# Nanobody design against a stress-response A/B barrel protein

The target was a eukaryotic stress-response A/B barrel domain-containing protein.

Target sequence: MAIRHVVMFQFVETATATQRQAVRDGLRALKARIPEIKAIQCNHDAGLQPTGNFDFCATVDFESINDYKVYQTHADHQQLIAEAIKPILKARAAVQFELE

Starting nanobody, numbered sequentially along the chain: QVKLQESGGGLVQPGGSLRLSCASSVPEEYVLDMGWYRQAPGKQRELVAGIFMFRLGLYADSVKGRFTISRDDAKNTVFLQMNSLTTEDTAVYYCNAMVGEGPIWPGYWGQGTQVTVSS

Computed backbone of the complex, before any changes:
């Protein structure tokens, strides 16, 4: 059962460009460290709406629910969350859905 | 409105211990994770320790073996036990929580509690 995990972040206004970029770089680096990640794409909002959008989105694909659970609890993933994301995170939203 | 209240900071000599606490105004089942961060003068806020609802704590390398994060669900409170303190541990300590009563999970910060380690 293939799964797509989608997560969006709103960052605090005091987050620097360097801090925001570290989130993108850190998430992309997880691909090499967590073999259960089949695909990952993430970037900052493109600025196409004047207000109301989240600042960042990541999509992460897994071949199974079990692979998603391994990712969810993986030490490198949790370290990235605690060290790079949470310090600048205002809000988070997520959904996981089955890929056809 | 969610509020996080830190307490337990103070002045302590090197080698001493302190226990920080963070009380949450929401039921524990809505608090998805909690963490302790610290900020020394002139530095960025950095992770100290984090706890997820279903996992043991995560620690910064500089505090491993000396600090322990724990949770008391009955009191909606998270603790940070700090042992073998050094002057490098001097900072304002902040509690952080992610709260999930709905599909959007806002993060909250406490006002901070000062820890000063000096002889």

All structures and outcomes here came from computational prediction of the binding interface, not from measurement.

## 1. Position 58

Replacing leucine 58 with glutamine in the nanobody's CDR2 ranked lower than the starting design, which remained the incumbent. The leucine had only grazed the target's helical Gln78, Gln79 and Ala82. The candidate had no reliable pose, so any preference for a nonpolar side chain here was tentative.

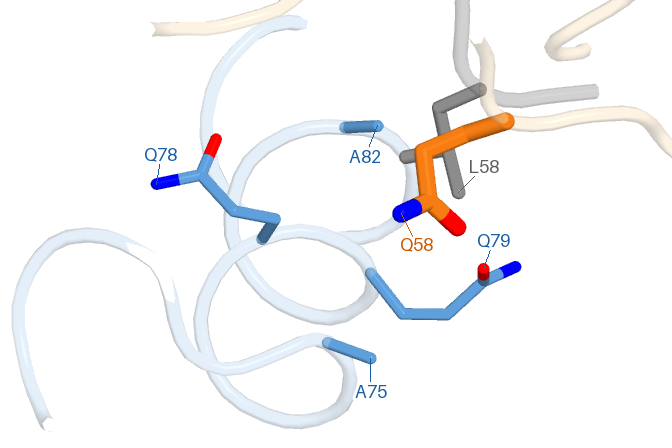
Leucine 58 to glutamine near target Gln78, Gln79 and Ala82, with the old side chain gray, the new one orange and target residues blue. Here and below, any dashes link polar atoms that lie close in one sampled model; the description keeps to bonds found in a majority of the models.

## 2. Position 107

Changing glycine 107 to serine in CDR3 was predicted to stabilize the complex, and this candidate became the incumbent. Both residues hydrogen-bonded, backbone to backbone, with Lys90 in a target strand, and binder Met98 now also packed against target Lys86. Serine is less flexible than glycine and may have steadied the strand pairing.

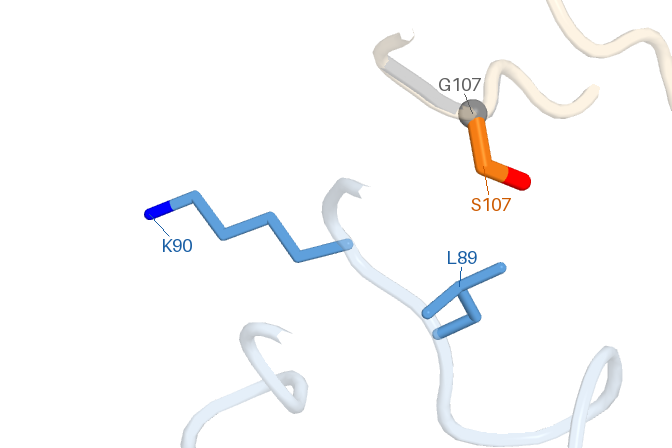
Glycine 107 to serine beside target Leu89 and Lys90.

## 3. Position 107

With serine 107 changed to lysine, the nanobody was far less likely to bind, by the model, and serine stayed. No trustworthy pose emerged to show what became of the backbone bond to target Lys90. A long, positive side chain may have been hard to fit near the target's Lys86 and Lys90.

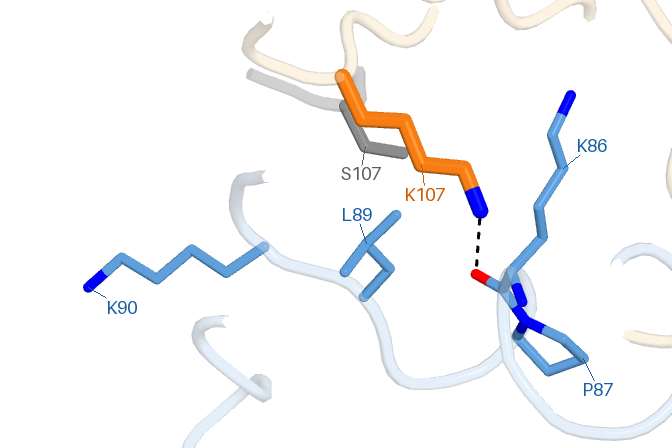
Serine 107 to lysine with target Lys86, Pro87, Leu89 and Lys90.

## 4. Positions 33, 52, 55 and 107

This candidate combined aspartate 33 to serine, phenylalanine 52 to valine, arginine 55 to glutamine and serine 107 to threonine. It ranked far lower and was dropped.

In CDR1, Asp33's salt bridge with target Lys86 became a hydrogen bond from serine. In CDR2, residue 52 shifted from target Ala82 to Gln78, while residue 55 lost its packing on Gln78. Thr107 added contacts with the target's Leu89 and Lys90, but binder Met98 left Lys86. The lost charge pair was a plausible cause, though no replacement was isolated.

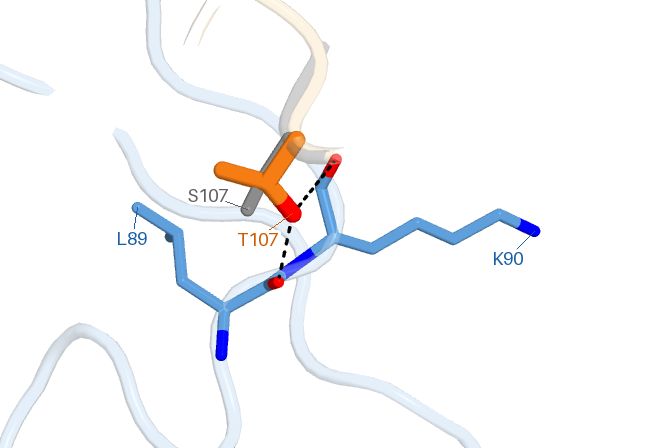
Serine 107 to threonine next to target Leu89 and Lys90.

## 5. Position 33

Aspartate 33 to glycine, alone, was predicted to destabilize the complex greatly, so aspartate was retained. The salt bridge to target Lys86 gave way to a hydrogen bond from the glycine backbone. Binder Met98 lost its packing on that lysine, while Ser107 gained packing on target Leu89. A neutral hydrogen bond was apparently a poor substitute for an opposite charge.

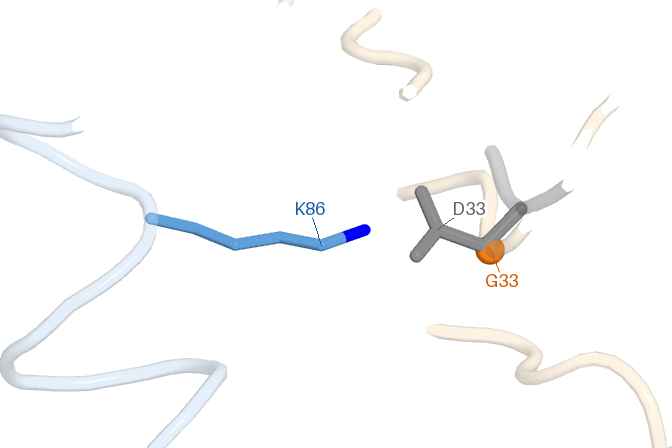
Aspartate 33 to glycine facing target Lys86.

## 6. Positions 52 and 106

Phenylalanine 52 to leucine, together with proline 106 to alanine, left the ranking essentially unchanged, and the incumbent stood. Leu52 packed against target Gln78, whereas the phenylalanine had rested on Ala82. In CDR3, alanine merely brushed target Lys90 and Ala91, as proline had. One hydrophobic contact seemed to have been traded for a comparable one.

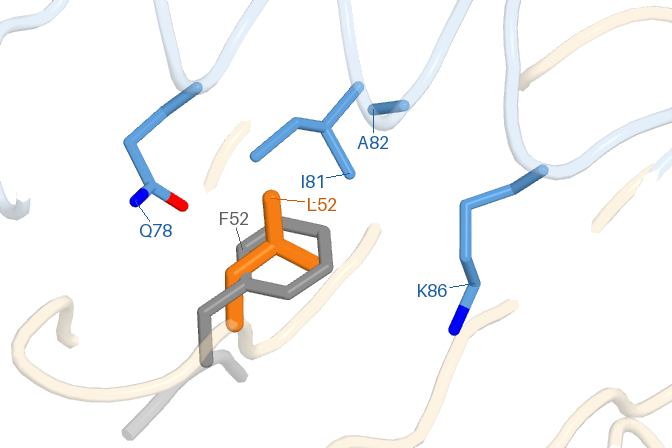
Phenylalanine 52 to leucine among target Gln78, Ile81, Ala82 and Lys86.

## 7. Position 96

The replacement of asparagine 96 with glutamate in CDR3 ranked lower and was not kept. Asparagine had made only slight contact with target Lys86, whereas glutamate formed a salt bridge to it, so the contacts did not explain the decline. Perhaps a second acid near the binder's Asp33 cost more in repulsion and lost hydration than it returned.

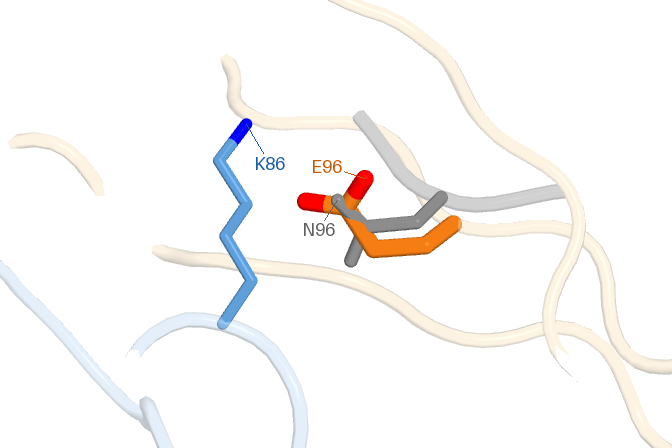
Asparagine 96 to glutamate near target Lys86.

## 8. Position 104

Turning isoleucine 104 into threonine made the nanobody less likely to bind, by the model, and the incumbent held. This CDR3 isoleucine had packed against the target's Phe54. Threonine only skimmed that ring and target Ala91, Arg92 and Ala93, probably because a smaller, polar side chain covers an aromatic surface less well.

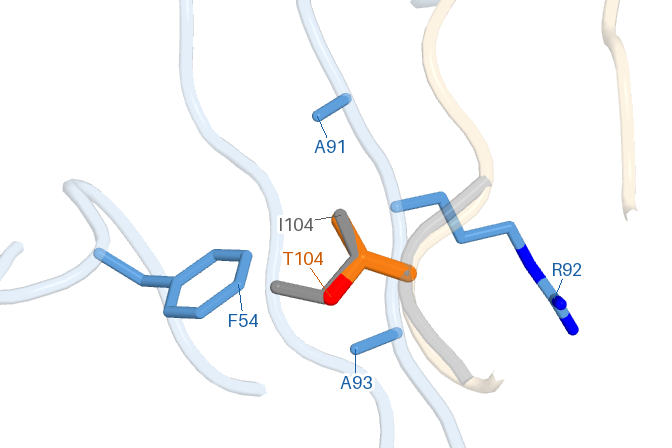
Isoleucine 104 to threonine with target Phe54, Ala91, Arg92 and Ala93.

## 9. Position 98

Methionine 98 to isoleucine in CDR3 was predicted to leave the complex about as stable as before, and was not adopted. Methionine had packed on target Lys86 and Arg92, while the shorter isoleucine reached only Lys86. New packing between binder Ser107 and target Leu89 may have offset the loss.

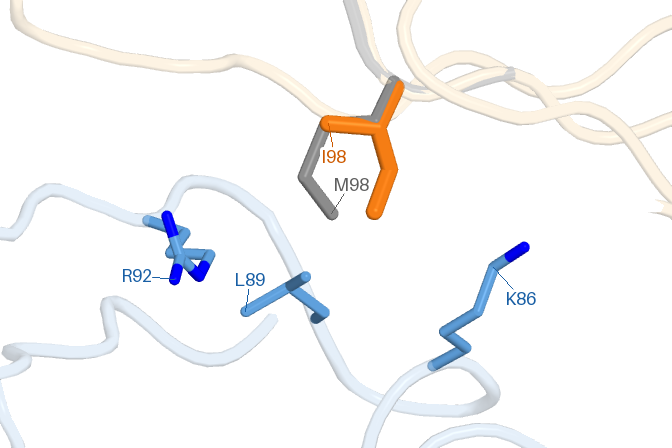
Methionine 98 to isoleucine near target Lys86, Leu89 and Arg92.

## 10. Position 56

Exchanging leucine 56 for isoleucine in CDR2 ranked higher, giving a new incumbent. Leucine had made no consistent contact, but isoleucine packed against the target's helical Thr73 and Gln78. The two are isomers, so the gain probably reflected shape, with branching nearer the backbone suiting this surface.

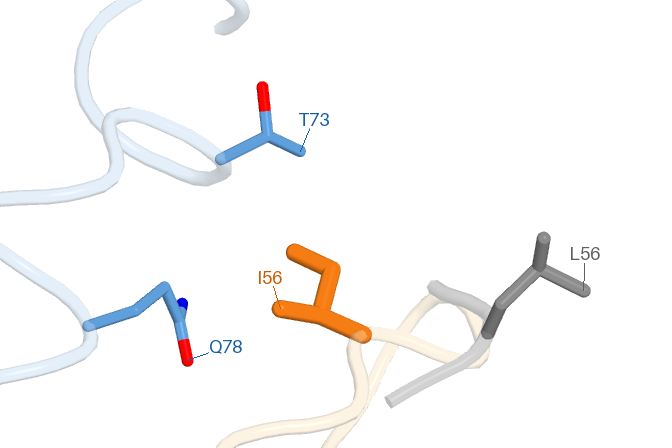
Leucine 56 to isoleucine beside target Thr73 and Gln78.

## 11. Positions 33, 58, 96 and 105

Aspartate 33 to valine, leucine 58 to aspartate, asparagine 96 to glycine and tryptophan 105 to valine were made together. The candidate was much less likely to bind, by the model, and was discarded.

In the incumbent, Asp33 and Asn96 both bonded to target Lys86, Leu58 packed on target Gln78, and CDR3's Trp105 lay against target Arg92 while pairing with its backbone. The candidate could not be placed with confidence. Stripping Lys86 of its polar partners probably hurt, but the blame could not be divided.

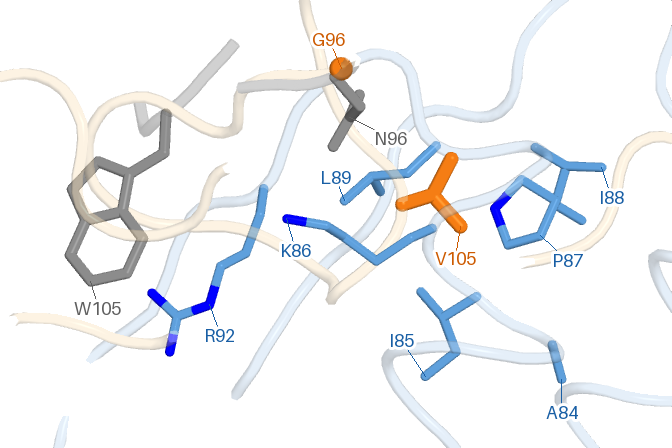
Tryptophan 105 to valine and asparagine 96 to glycine, laid onto the earlier design's pose, near target Ala84 through Leu89 and Arg92.

## 12. Positions 33, 58, 106 and 107

A candidate carrying aspartate 33 to glycine, leucine 58 to aspartate, proline 106 to leucine and serine 107 to threonine ranked far below the incumbent, which stayed. Its pose was too uncertain to compare with the earlier contacts at target Gln78, Lys86, Lys90 and Ala91. Glycine 33 had already been very costly alone, so this result said little about the other replacements.

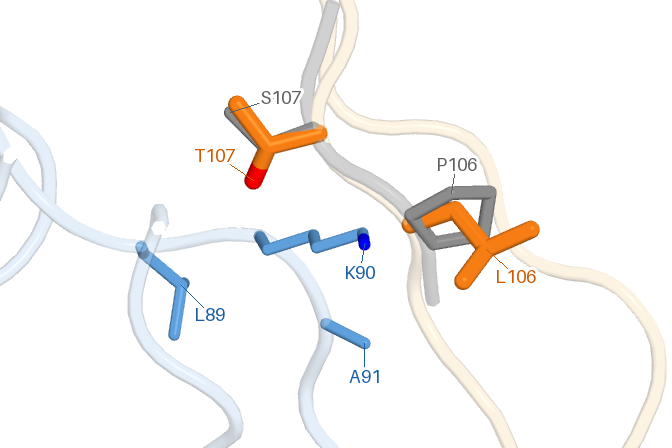
Serine 107 to threonine and proline 106 to leucine by target Leu89, Lys90 and Ala91.

## 13. Position 54

Changing the binder's phenylalanine 54 to arginine in CDR2 was predicted to destabilize the complex, and the incumbent was kept. The ring had packed on target Gln72 and Thr73, whereas arginine found no stable partner. Binder Met53 gained packing on Thr73, but Ile56 lost its contact with target Gln78. In this background, the lost packing apparently went uncompensated.

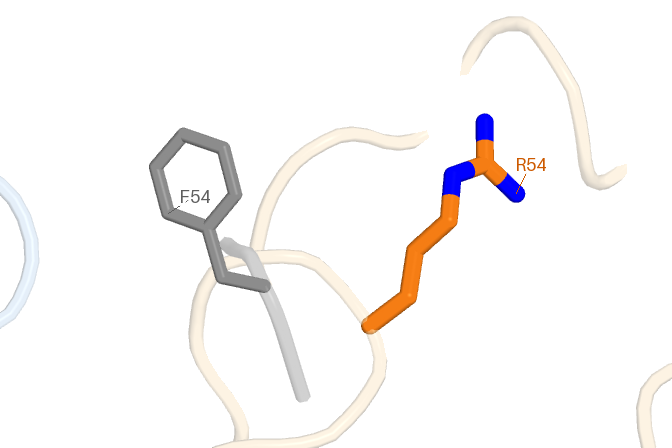
Binder phenylalanine 54 to arginine, with the old binder laid onto the new pose and no target residue close enough to draw.

## 14. Positions 54, 58, 98 and 105

Phenylalanine 54 to arginine was next combined with leucine 58 to valine, methionine 98 to leucine and tryptophan 105 to aspartate. The set ranked higher, and all of it passed into the new incumbent.

Asp105 preserved tryptophan's packing and backbone pairing with target Arg92 and added a salt bridge. Val58 packed on target Gln79 as well as Gln78, and neighboring binder Tyr59 hydrogen-bonded to Gln79 through its backbone. Leu98 rested on target Arg92, where methionine had lain on Lys86 and Leu89, and binder Ile104 regained packing on target Phe54.

Arg54 again had no stable partner, and the binder's Ile56 and Asn96 lost contacts with target Gln78 and Lys86, respectively. Since Arg54 had been unfavorable alone, the gain probably came from the other replacements, though none could be credited individually.

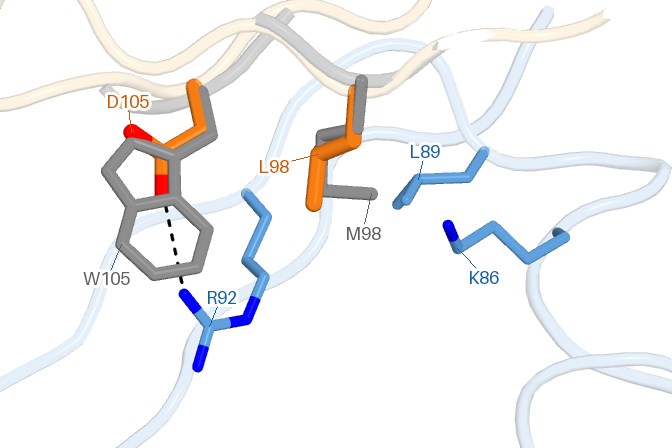
Tryptophan 105 to aspartate and methionine 98 to leucine with target Lys86, Leu89 and Arg92.

## 15. Position 107

By the model, serine 107 to valine made binding less likely, so serine remained. Valine kept the packing on target Leu89 and Lys90 and the backbone pairing with Lys90, and binder Asn96 regained its bond to target Lys86. However, serine's hydroxyl had by now been hydrogen-bonding to the Leu89 backbone. Valine cannot do this, which likely explained the decline.

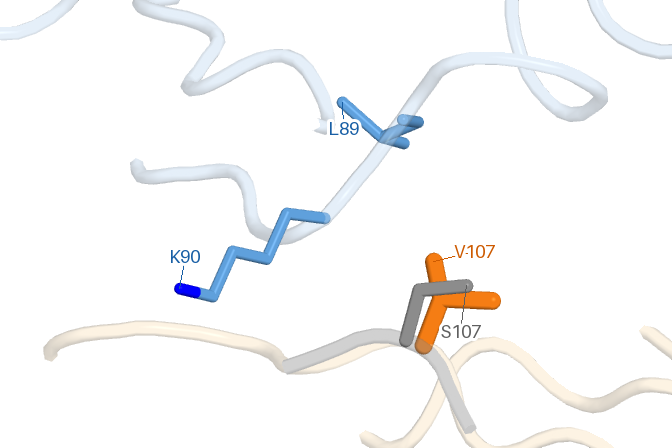
Serine 107 to valine against target Leu89 and Lys90.

## 16. Positions 56 and 105

The pairing of isoleucine 56 to lysine with aspartate 105 to glutamine ranked about level with the incumbent and did not displace it. Neither residue at 56 touched the target consistently. Gln105 kept the packing and backbone pairing with target Arg92, swapping the salt bridge for a hydrogen bond, while binder Asn96 again bonded to target Lys86. A negative charge at 105 therefore seemed dispensable.

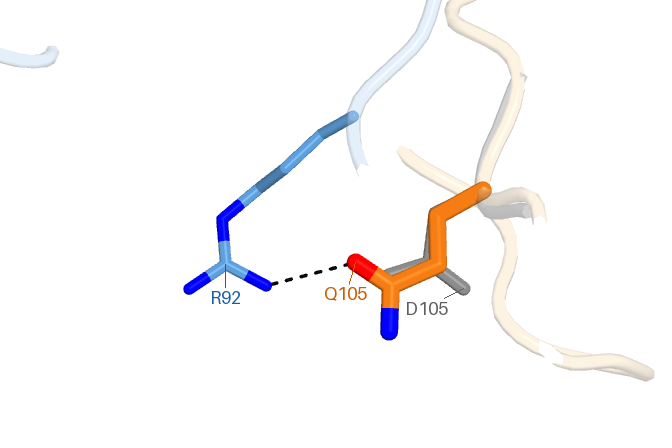
Aspartate 105 to glutamine beside target Arg92.

## 17. Positions 103 and 106

Proline 103 to arginine and proline 106 to valine, both in CDR3, were together predicted to stabilize the complex and were carried forward. The contacts offered no clear reason. Arg103 only grazed target Ala93, as proline had grazed Arg92 and Ala93. Residue 106 still just brushed target Lys90 and Ala91, and binder Ser107 lost its packing on target Leu89. Removing the prolines may have let the loop lie more comfortably along the target strand.

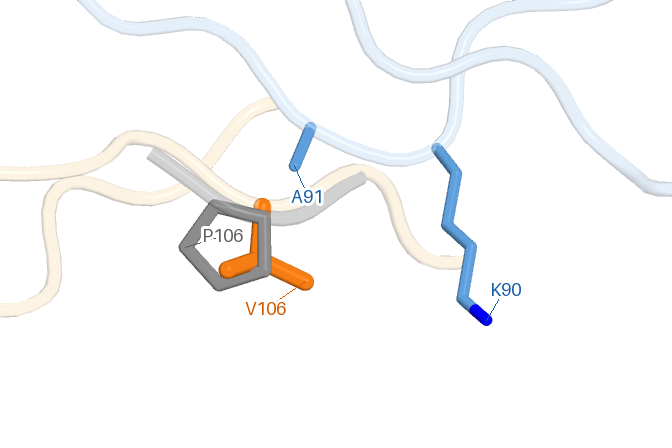
Proline 106 to valine near target Lys90 and Ala91.

## The final design

Candidate 17 was the best overall, ranking far above the start with a confidently predicted interface. It had acquired Arg54, Ile56, Val58, Leu98, Arg103, Asp105, Val106 and Ser107.

Final sequence: QVKLQESGGGLVQPGGSLRLSCASSVPEEYVLDMGWYRQAPGKQRELVAGIFMRRIGVYADSVKGRFTISRDDAKNTVFLQMNSLTTEDTAVYYCNALVGEGRIDVSYWGQGTQVTVSS

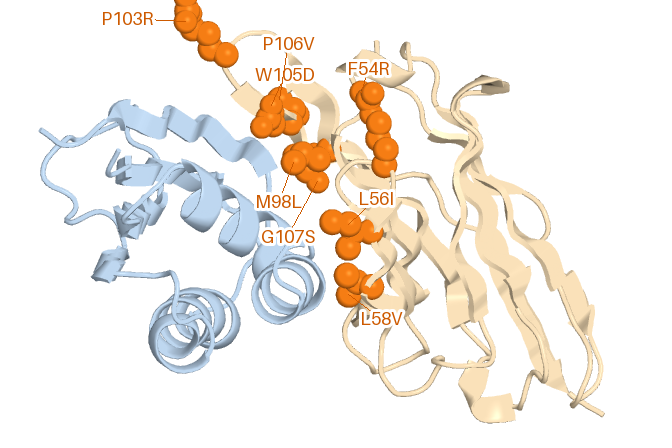
The whole final complex, with the target pale blue, the binder pale orange and side chains that differ from the start as orange spheres.

## What the predictions favored

The clearest preference was for binder Asp33 opposite target Lys86. Every candidate lacking it ranked far lower, yet adding another acid at 96 was also unfavorable.

Along the target strand, the predictions favored backbone pairing of binder 105 with Arg92 and of binder 107 with Lys90. Position 107 suited a small hydroxyl-bearing serine, ahead of glycine, valine and especially lysine. Position 105 accepted aspartate or glutamine as a partner for Arg92. Nearby, 104 preferred hydrophobic isoleucine to threonine, and removing the prolines at 103 and 106 together helped.

On the target's helical surface, the favored side chains were mostly nonpolar: binder Phe52, Met53, Ile56 and Val58 covered Gln72, Thr73, Gln78, Gln79, Ile81 and Ala82. Framework Tyr37, Leu47 and Trp109 extended the packing across target Ala82, Glu83 and Pro87. The predictions argued against polar residues at 58, and against giving up the binder's Phe54 without compensating changes elsewhere.